# Substitutions in a minibinder against lipoprotein LppU

The target was lipoprotein LppU from Actinomycetes.

Target sequence: MRALLVAFATTVAAGLLTGCSSSTPATELVVGDCVQMGGPPDRPEAAEAPCGSAESNYKVVAVFSGSADTAEECPSDVDSYYSMRGSFSDSRTTVCLDIDWVVGGCMSIDTKSGSDPVRVDCGDAQAPRRQRATQILTDVANADQCASGVGYPYEERAFTVCVEDVA

Starting binder sequence: GLYDVDNPEPVTYSDEEFLSLVKKYYPDLPFVYETLKRVVEELKDGEAVEVEFLALNEKGNLVVIRFNLIREGDSVLSQVNFIIIIRPQ

Structure prediction before any mutation:
């Protein structure tokens, strides 16, 4: 373990340990599953969600398990990933995630803030930075062929999701 | 995210066993060991506590190490969650 700096420990009394019940464990996710990722940056949460549903913001594109750091096994162009391991275990599971794009659907995305994308109604004027997915280009890793000129290229896997801003 | 409530079944340890495992799995973090030793020594029967530690790994990712402990007589029921913060593109 090469954690170089432990800045501060926080202790919260009176927490109850109850068996798992509220989140889908990373070890149960498979490629093609979708999830709702949320929670604050230092306490991320995931729950399985139907793909394309209002709850879903990410889709599982790869899962790696092993005794080594598996975070580097994800394709370099995934939109997100997370790793976890259980109590006193060298075994680690890494889940590689793309945004759950639905052509014709809208996501509220702020890549600068690092907030998780949110599926929104395209007409929701209260949702900031809405983008509608317009096309998925195969074998193309740039947005030049997108009608809007805007898109999310996935360079290692060689595809592009074209979007347009919804104002 | 990380599912800290979905870890494998909680395990009961003696205090010595628990602290021995902390040394084994977190040898480069003496602050973690010393803090948990104090927590375990002060934990009263039936009392539950959550202890979190923040660190940066070699890649600059924030790592949260969380221990959920309950005193059960002479033993400690432990569930440890190890959380890797996701870096969005």

All structures and binding outcomes here were computed predictions, not measurements from any assay.

## The binder's N-terminus, first helix and strands

For the G1R variant, predicted affinity fell relative to the starting design. The substitution put a long, positively charged side chain on the binder's first residue, where there had been none. Neither design could be placed reliably on the target, so no particular contact could be blamed, and the start remained the incumbent.

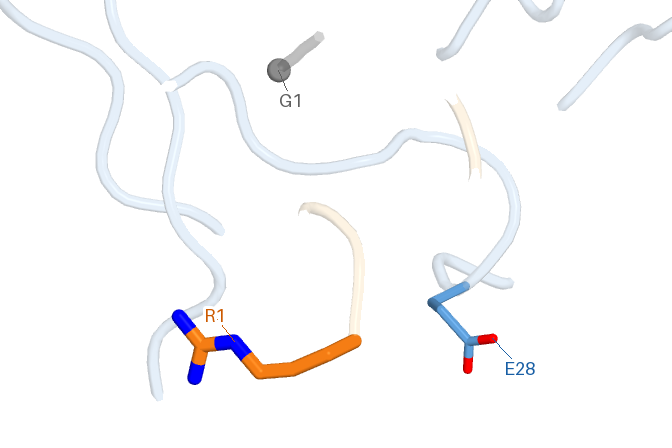
G1R near target E28, with the old binder overlaid on the new pose, the old side chain in gray, the new one in orange and target residues in blue. In every panel, a dashed line is a polar contact in that particular model; some don't hold up in repeat predictions, and the text doesn't count them.

F18R, in the binder's first helix, hurt predicted binding. Exchanging an aromatic ring for a charged group can cost hydrophobic packing, within a binder or against its partner. With no dependable pose before or after, the two could not be told apart, and F18 was kept.

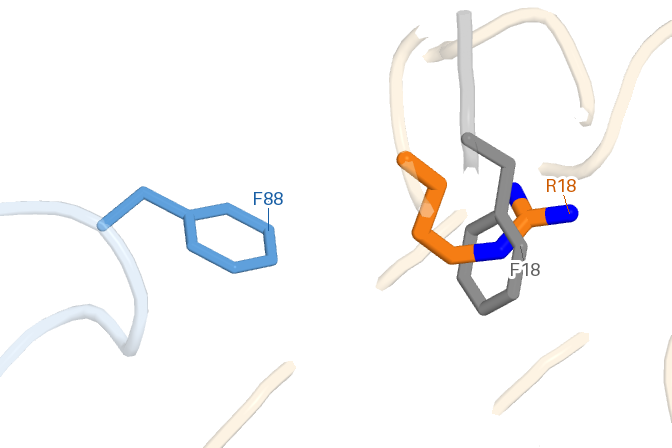
The F18R substitution, shown with target F88.

L21F, about a turn further along the helix, was predicted to make the binder hold the target less tightly. Phenylalanine kept the position hydrophobic but made it bulkier and flatter. Shape may therefore have mattered, although both complexes were too uncertain to show how.

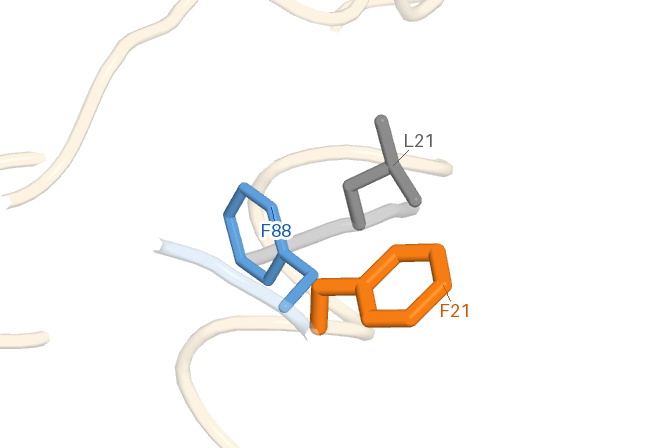
Binder position 21 in the L21F variant, with target F88.

When Q79L was introduced into the incumbent's fourth strand, computed binding held steady. Trading a polar amide for a hydrocarbon of similar size left the binder's placement unresolved, and the substitution was not carried forward.

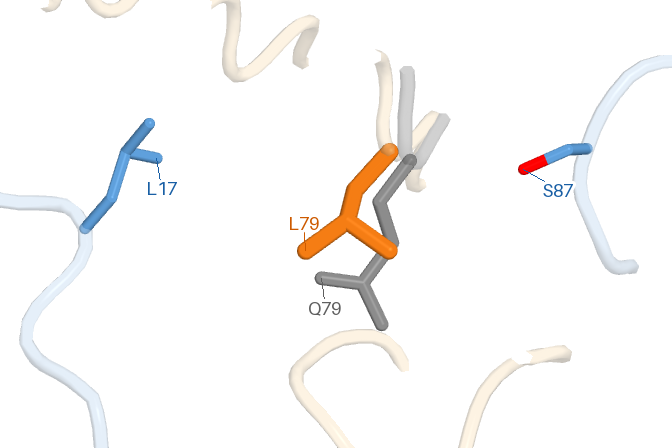
Q79L, shown with target L17 and S87.

G1M+I84N lowered predicted binding. The pair added a hydrophobic side chain at the N-terminus and removed one from the fourth strand. Asparagine generally suits a strand less well than isoleucine does, but neither substitution was tried alone and there was no trustworthy pose to separate them.

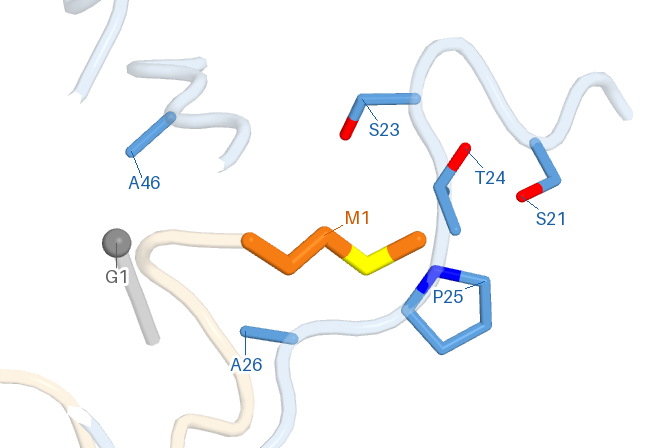
G1M with target S21, S23, T24, P25, A26 and A46, the old binder overlaid on the new pose.

Y25F weakened the modelled interface. This substitution in the first helix removed only a hydroxyl, which suggested that the tyrosine's polar tip had some use. The docking remained too ambiguous to identify a partner for it, and Y25 stayed.

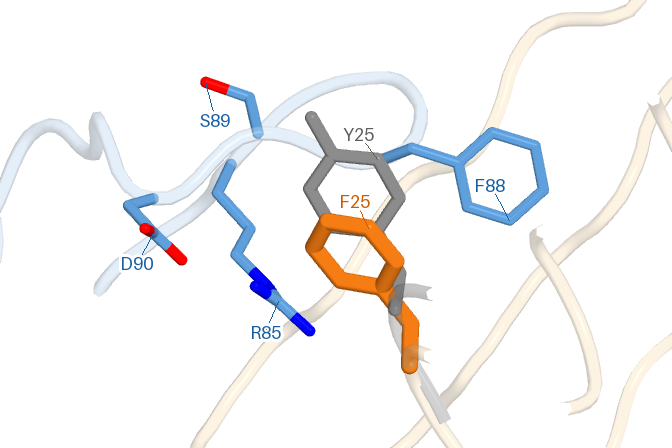
Y25F, shown with target R85, F88, S89 and D90.

For L21R+N57V, predicted affinity dropped below that of the incumbent, which was still the starting design. A charge replaced a hydrophobic residue in the first helix, while a branched hydrocarbon replaced an amide in the second strand. Either could have been responsible, and again there were no reliable contacts to consult.

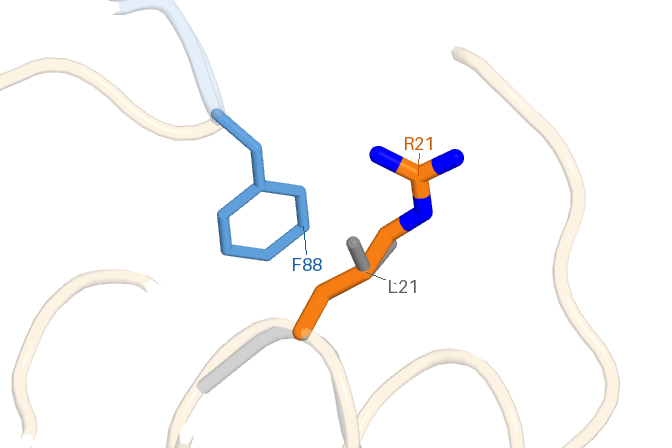
L21R and target F88, with the old binder overlaid on the new pose.

E52V, in the binder's second strand, helped predicted binding and became the incumbent. The design with glutamate had no settled position on the target. With valine it had one, in which binder V52 made a main-chain hydrogen bond to the backbone of target F8, in a strand of the target's hydrophobic N-terminal segment.

Because that bond used only backbone atoms, the side chain's contribution was probably indirect. Valine favors an extended conformation and may have steadied the strand for pairing. Removing a carboxylate may also have made this surface less costly to bury.

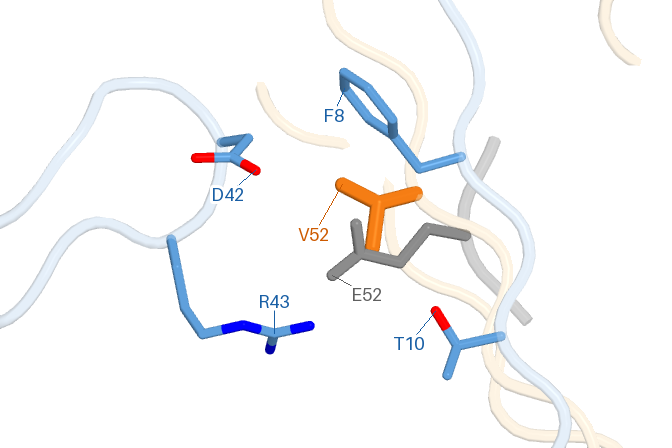
E52V among target F8, T10, D42 and R43.

## The target's S87–F88 loop and the patch around A46

V22Q was predicted to loosen the binder's grip greatly. In the incumbent, V22 in the first helix rested against the ring of target F88, whereas the glutamine variant had no convincing pose at all. The likely reading was that this aromatic residue needed a compact nonpolar surface to lie on, which a longer, polar side chain could not provide. The variant was dropped.

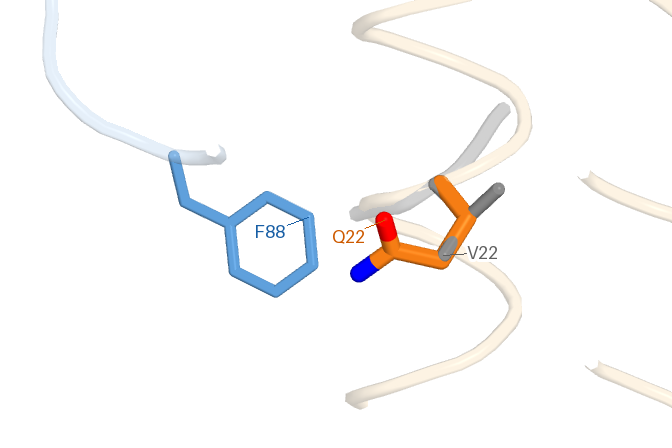
V22Q and target F88, with the variant overlaid on the earlier design's pose.

When L2E was introduced into the binder's N-terminal loop, computed binding declined. L2 had nestled among target T24, L29, V35, A46 and A47, with its backbone hydrogen-bonded to that of A46. With glutamate, the complex was no longer well defined. A charge would be poorly accommodated in such a largely nonpolar patch, which plausibly explained the loss, and leucine was retained.

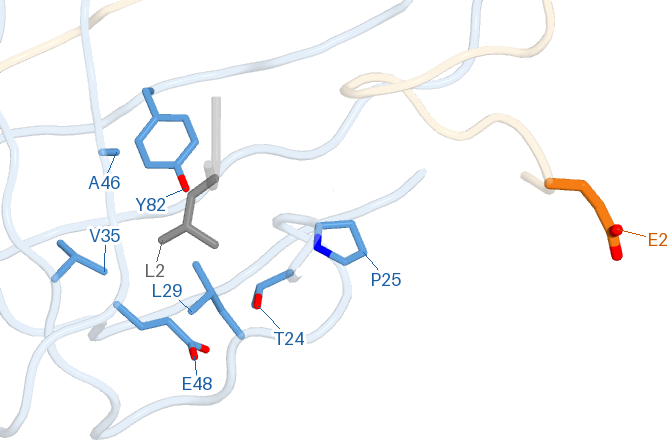
L2E with target T24, L29, V35, A46 and neighboring residues, the variant overlaid on the earlier design's pose.

V80G, in the fourth strand, raised predicted binding and joined E52V in the incumbent. The valine had leaned on target S87, while the glycine made no consistent contact of its own. Elsewhere, binder Y26 gained packing against target F88, binder Y3 lost its packing against target E45, and binder I83 came away from target M84.

Those contacts did not fully explain the gain. Removing the side chain may have given the target's S87–F88 loop more room, or allowed the binder's strand to bend around it. A side chain that touches the target is not necessarily helping.

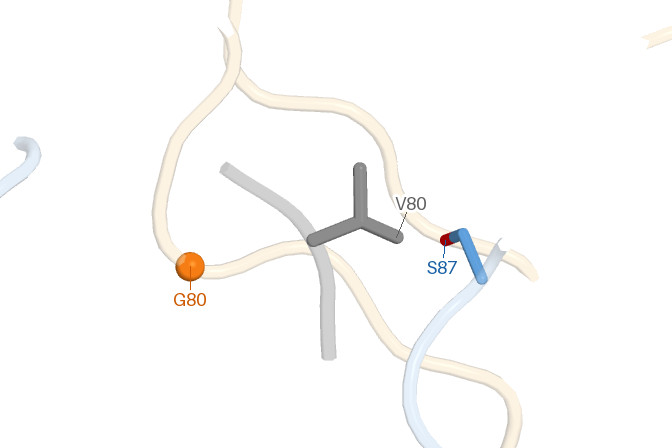
V80G, shown with target S87.

## The binder's terminal segments and helix face

D6G left the modelled interface about as strong as before. Binder D6, in the N-terminal loop, had only grazed target M84 and T93, and glycine made similarly marginal contact with target P25, A26 and M84. There seemed to be little to lose at this position in that pose, and the incumbent was unchanged.

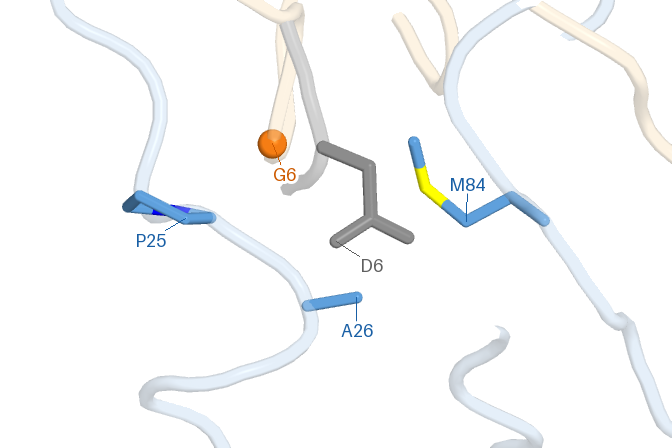
D6G with target P25, A26 and M84, the old binder overlaid on the new pose.

For Y3I+I86K, predicted affinity rose sharply, and both substitutions were carried forward. In the N-terminal loop, binder Y3 had merely brushed target R43 and P44, whereas I3 packed against target A26, L29 and E48. Its neighbors engaged as well: binder D4 formed main-chain hydrogen bonds with target T24 and A26, and binder D6 bonded to the backbone of target G86.

In the fourth strand, binder I86 had made only glancing contact with target Y81. K86 hydrogen-bonded to the backbones of target S76 and V78 and lay against target S80 and Y81. Its own backbone bonded to S80 and paired with that of Y81.

Both changes made chemical sense. Isoleucine could fit a small hydrophobic patch, and lysine could lay its aliphatic stem along the surface while offering its amine to backbone carbonyls. Since they arrived together, however, the gain could be assigned only to the pair.

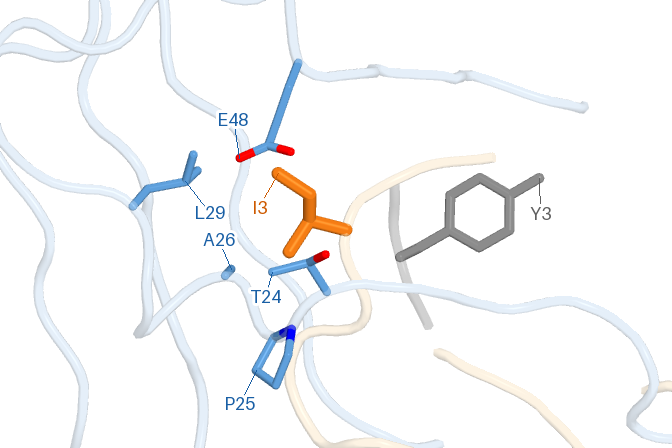
Y3I with target T24, P25, A26, L29 and E48, the old binder overlaid on the new pose.

L21I neither helped nor hurt predicted binding. Both isomers packed against target F88, and an added contact between binder L54 and target P41 brought no evident advantage, so leucine stayed. Alongside the earlier loss with phenylalanine, this suggested a preference for a medium-sized aliphatic residue, although the two were tested in different backgrounds.

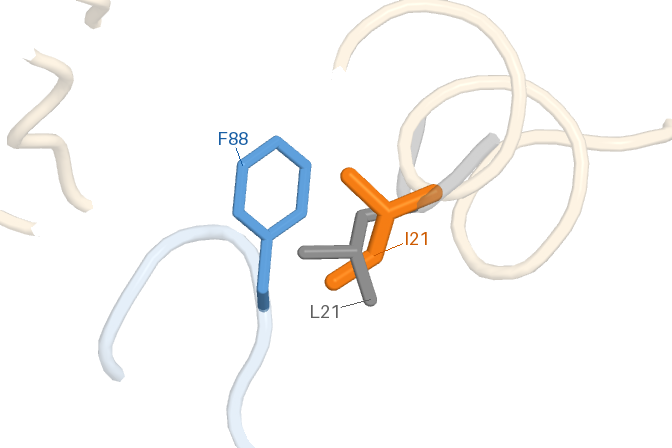
L21I beside target F88.

V5L was predicted to make the binder hold on more tightly, and it became the incumbent. In the N-terminal loop, valine had contacted target M84 and T93. Leucine kept M84 and reached target P44 and A46 in place of T93, so its extra length probably filled this nonpolar surface better.

Distant contacts also shifted and may have contributed. Binder L54 gained packing against target P41, and binder R87 bonded to the backbone of target G114. Meanwhile, binder E58, I84 and K86 lost their packing against target R2, Y81 and S80, respectively.

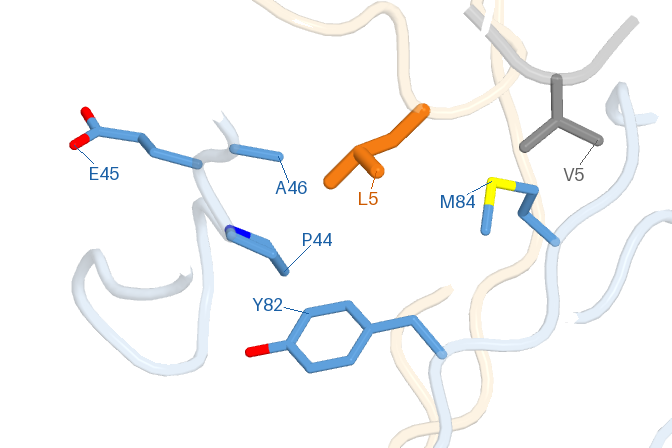
V5L with target P44, E45, A46, Y82 and M84, the old binder overlaid on the new pose.

When L21I was introduced into the incumbent that now carried V5L, computed binding again stayed level. Isoleucine preserved the contact with target F88, while binder Y26 lost its packing against target R85. The ring appeared to accept either branching pattern, and the substitution was not adopted.

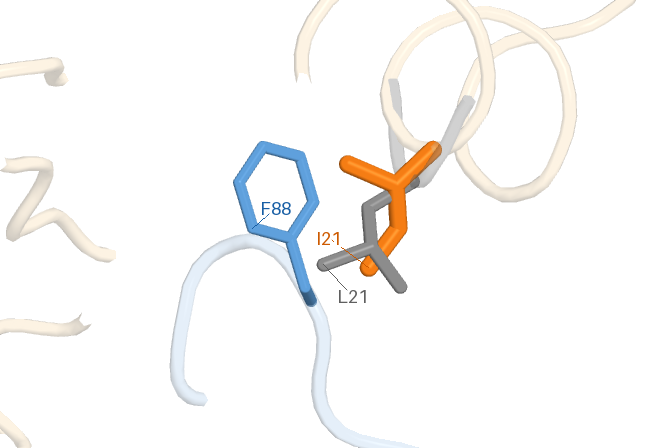
The L21I substitution, drawn with target F88.

## The surface around target R85

D6E kept predicted binding steady. Binder D6 had packed against target M84 and R85 and hydrogen-bonded to the backbone of target G86. The longer glutamate retained that packing but bonded to target T93 instead, and binder V49 lost contact with target A9. This looked like an even exchange of hydrogen-bond partners, and aspartate remained.

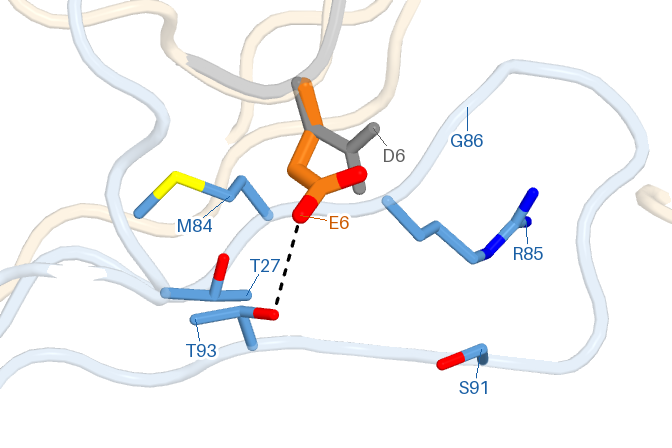
D6E among target T27, M84, R85, G86, S91 and T93.

F82E, in the fourth strand, left the modelled strength of the interface essentially unchanged. Binder F82 had paired with the backbone of target R85 and packed against that residue. Glutamate did both and added salt bridges to target R2, R85 and R92. Binder Y26 switched its hydrogen bond from the backbone of target S87 to the side chain and lost its packing against R85. Binder I83 gained contact with target P44, while binder L54 lost target P41.

The charges were complementary, but their attraction may only have repaid the cost of shedding water, ordering flexible arginines and giving up the aromatic ring. The variant was not taken forward.

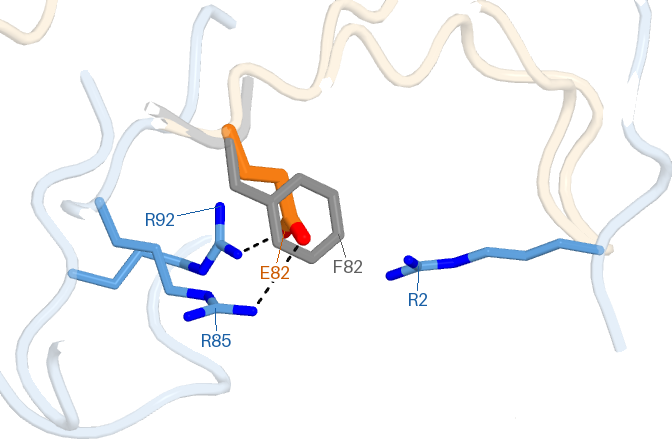
F82E with target R2, R85 and R92.

## The interface as a whole

The best design carried Y3I+V5L+E52V+V80G+I86K. Its predicted binding was far better than that of the start, and its modelled interface was well defined.

Final binder sequence: GLIDLDNPEPVTYSDEEFLSLVKKYYPDLPFVYETLKRVVEELKDGEAVEVVFLALNEKGNLVVIRFNLIREGDSVLSQGNFIIIKRPQ

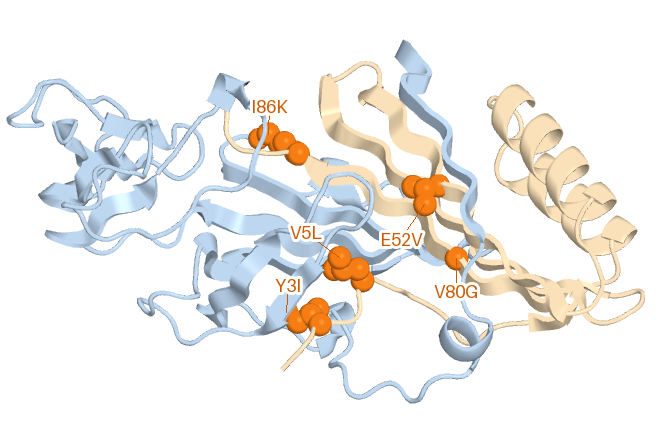
The final complex, with the target in pale blue, the binder in pale orange and the side chains that differ from the start as orange spheres.

The predictions favored a binder that paired its backbone with the target's. The binder's second strand, from A48 to L56, ran along target residues R2 to V12, and valine was preferred to glutamate at position 52. The fourth strand paired with target Y81, S83, R85 and S87. There, glycine was preferred to valine at position 80, and in the final complex its backbone bonded to S87. Lysine at binder position 86, reaching the target backbone at V78, was favored in combination with I3.

At the binder's N-terminus, the predictions favored aliphatic side chains. I3 ended up in the patch around target L29, V35, A46 and A47 that binder L2 had occupied earlier, while binder L5 covered target P44, A46 and M84. They also favored a hydrophobic cradle for target F88, formed in the final complex by binder Y13, F18, L21, V22 and Y25. Leucine or isoleucine served at position 21. Binder Y25 also hydrogen-bonded to target D90 and the backbone of F88, a plausible reason in hindsight for keeping its hydroxyl.

The predictions argued against putting charged or amide side chains into that cradle, a larger ring at binder position 21, arginine at position 1 or glutamate at position 2. They gave no net reward for new salt bridges around target R85. What they favored for LppU was paired backbone, supported by well-fitted nonpolar side chains around target F88 and across the surface formed by target L29, A46 and M84.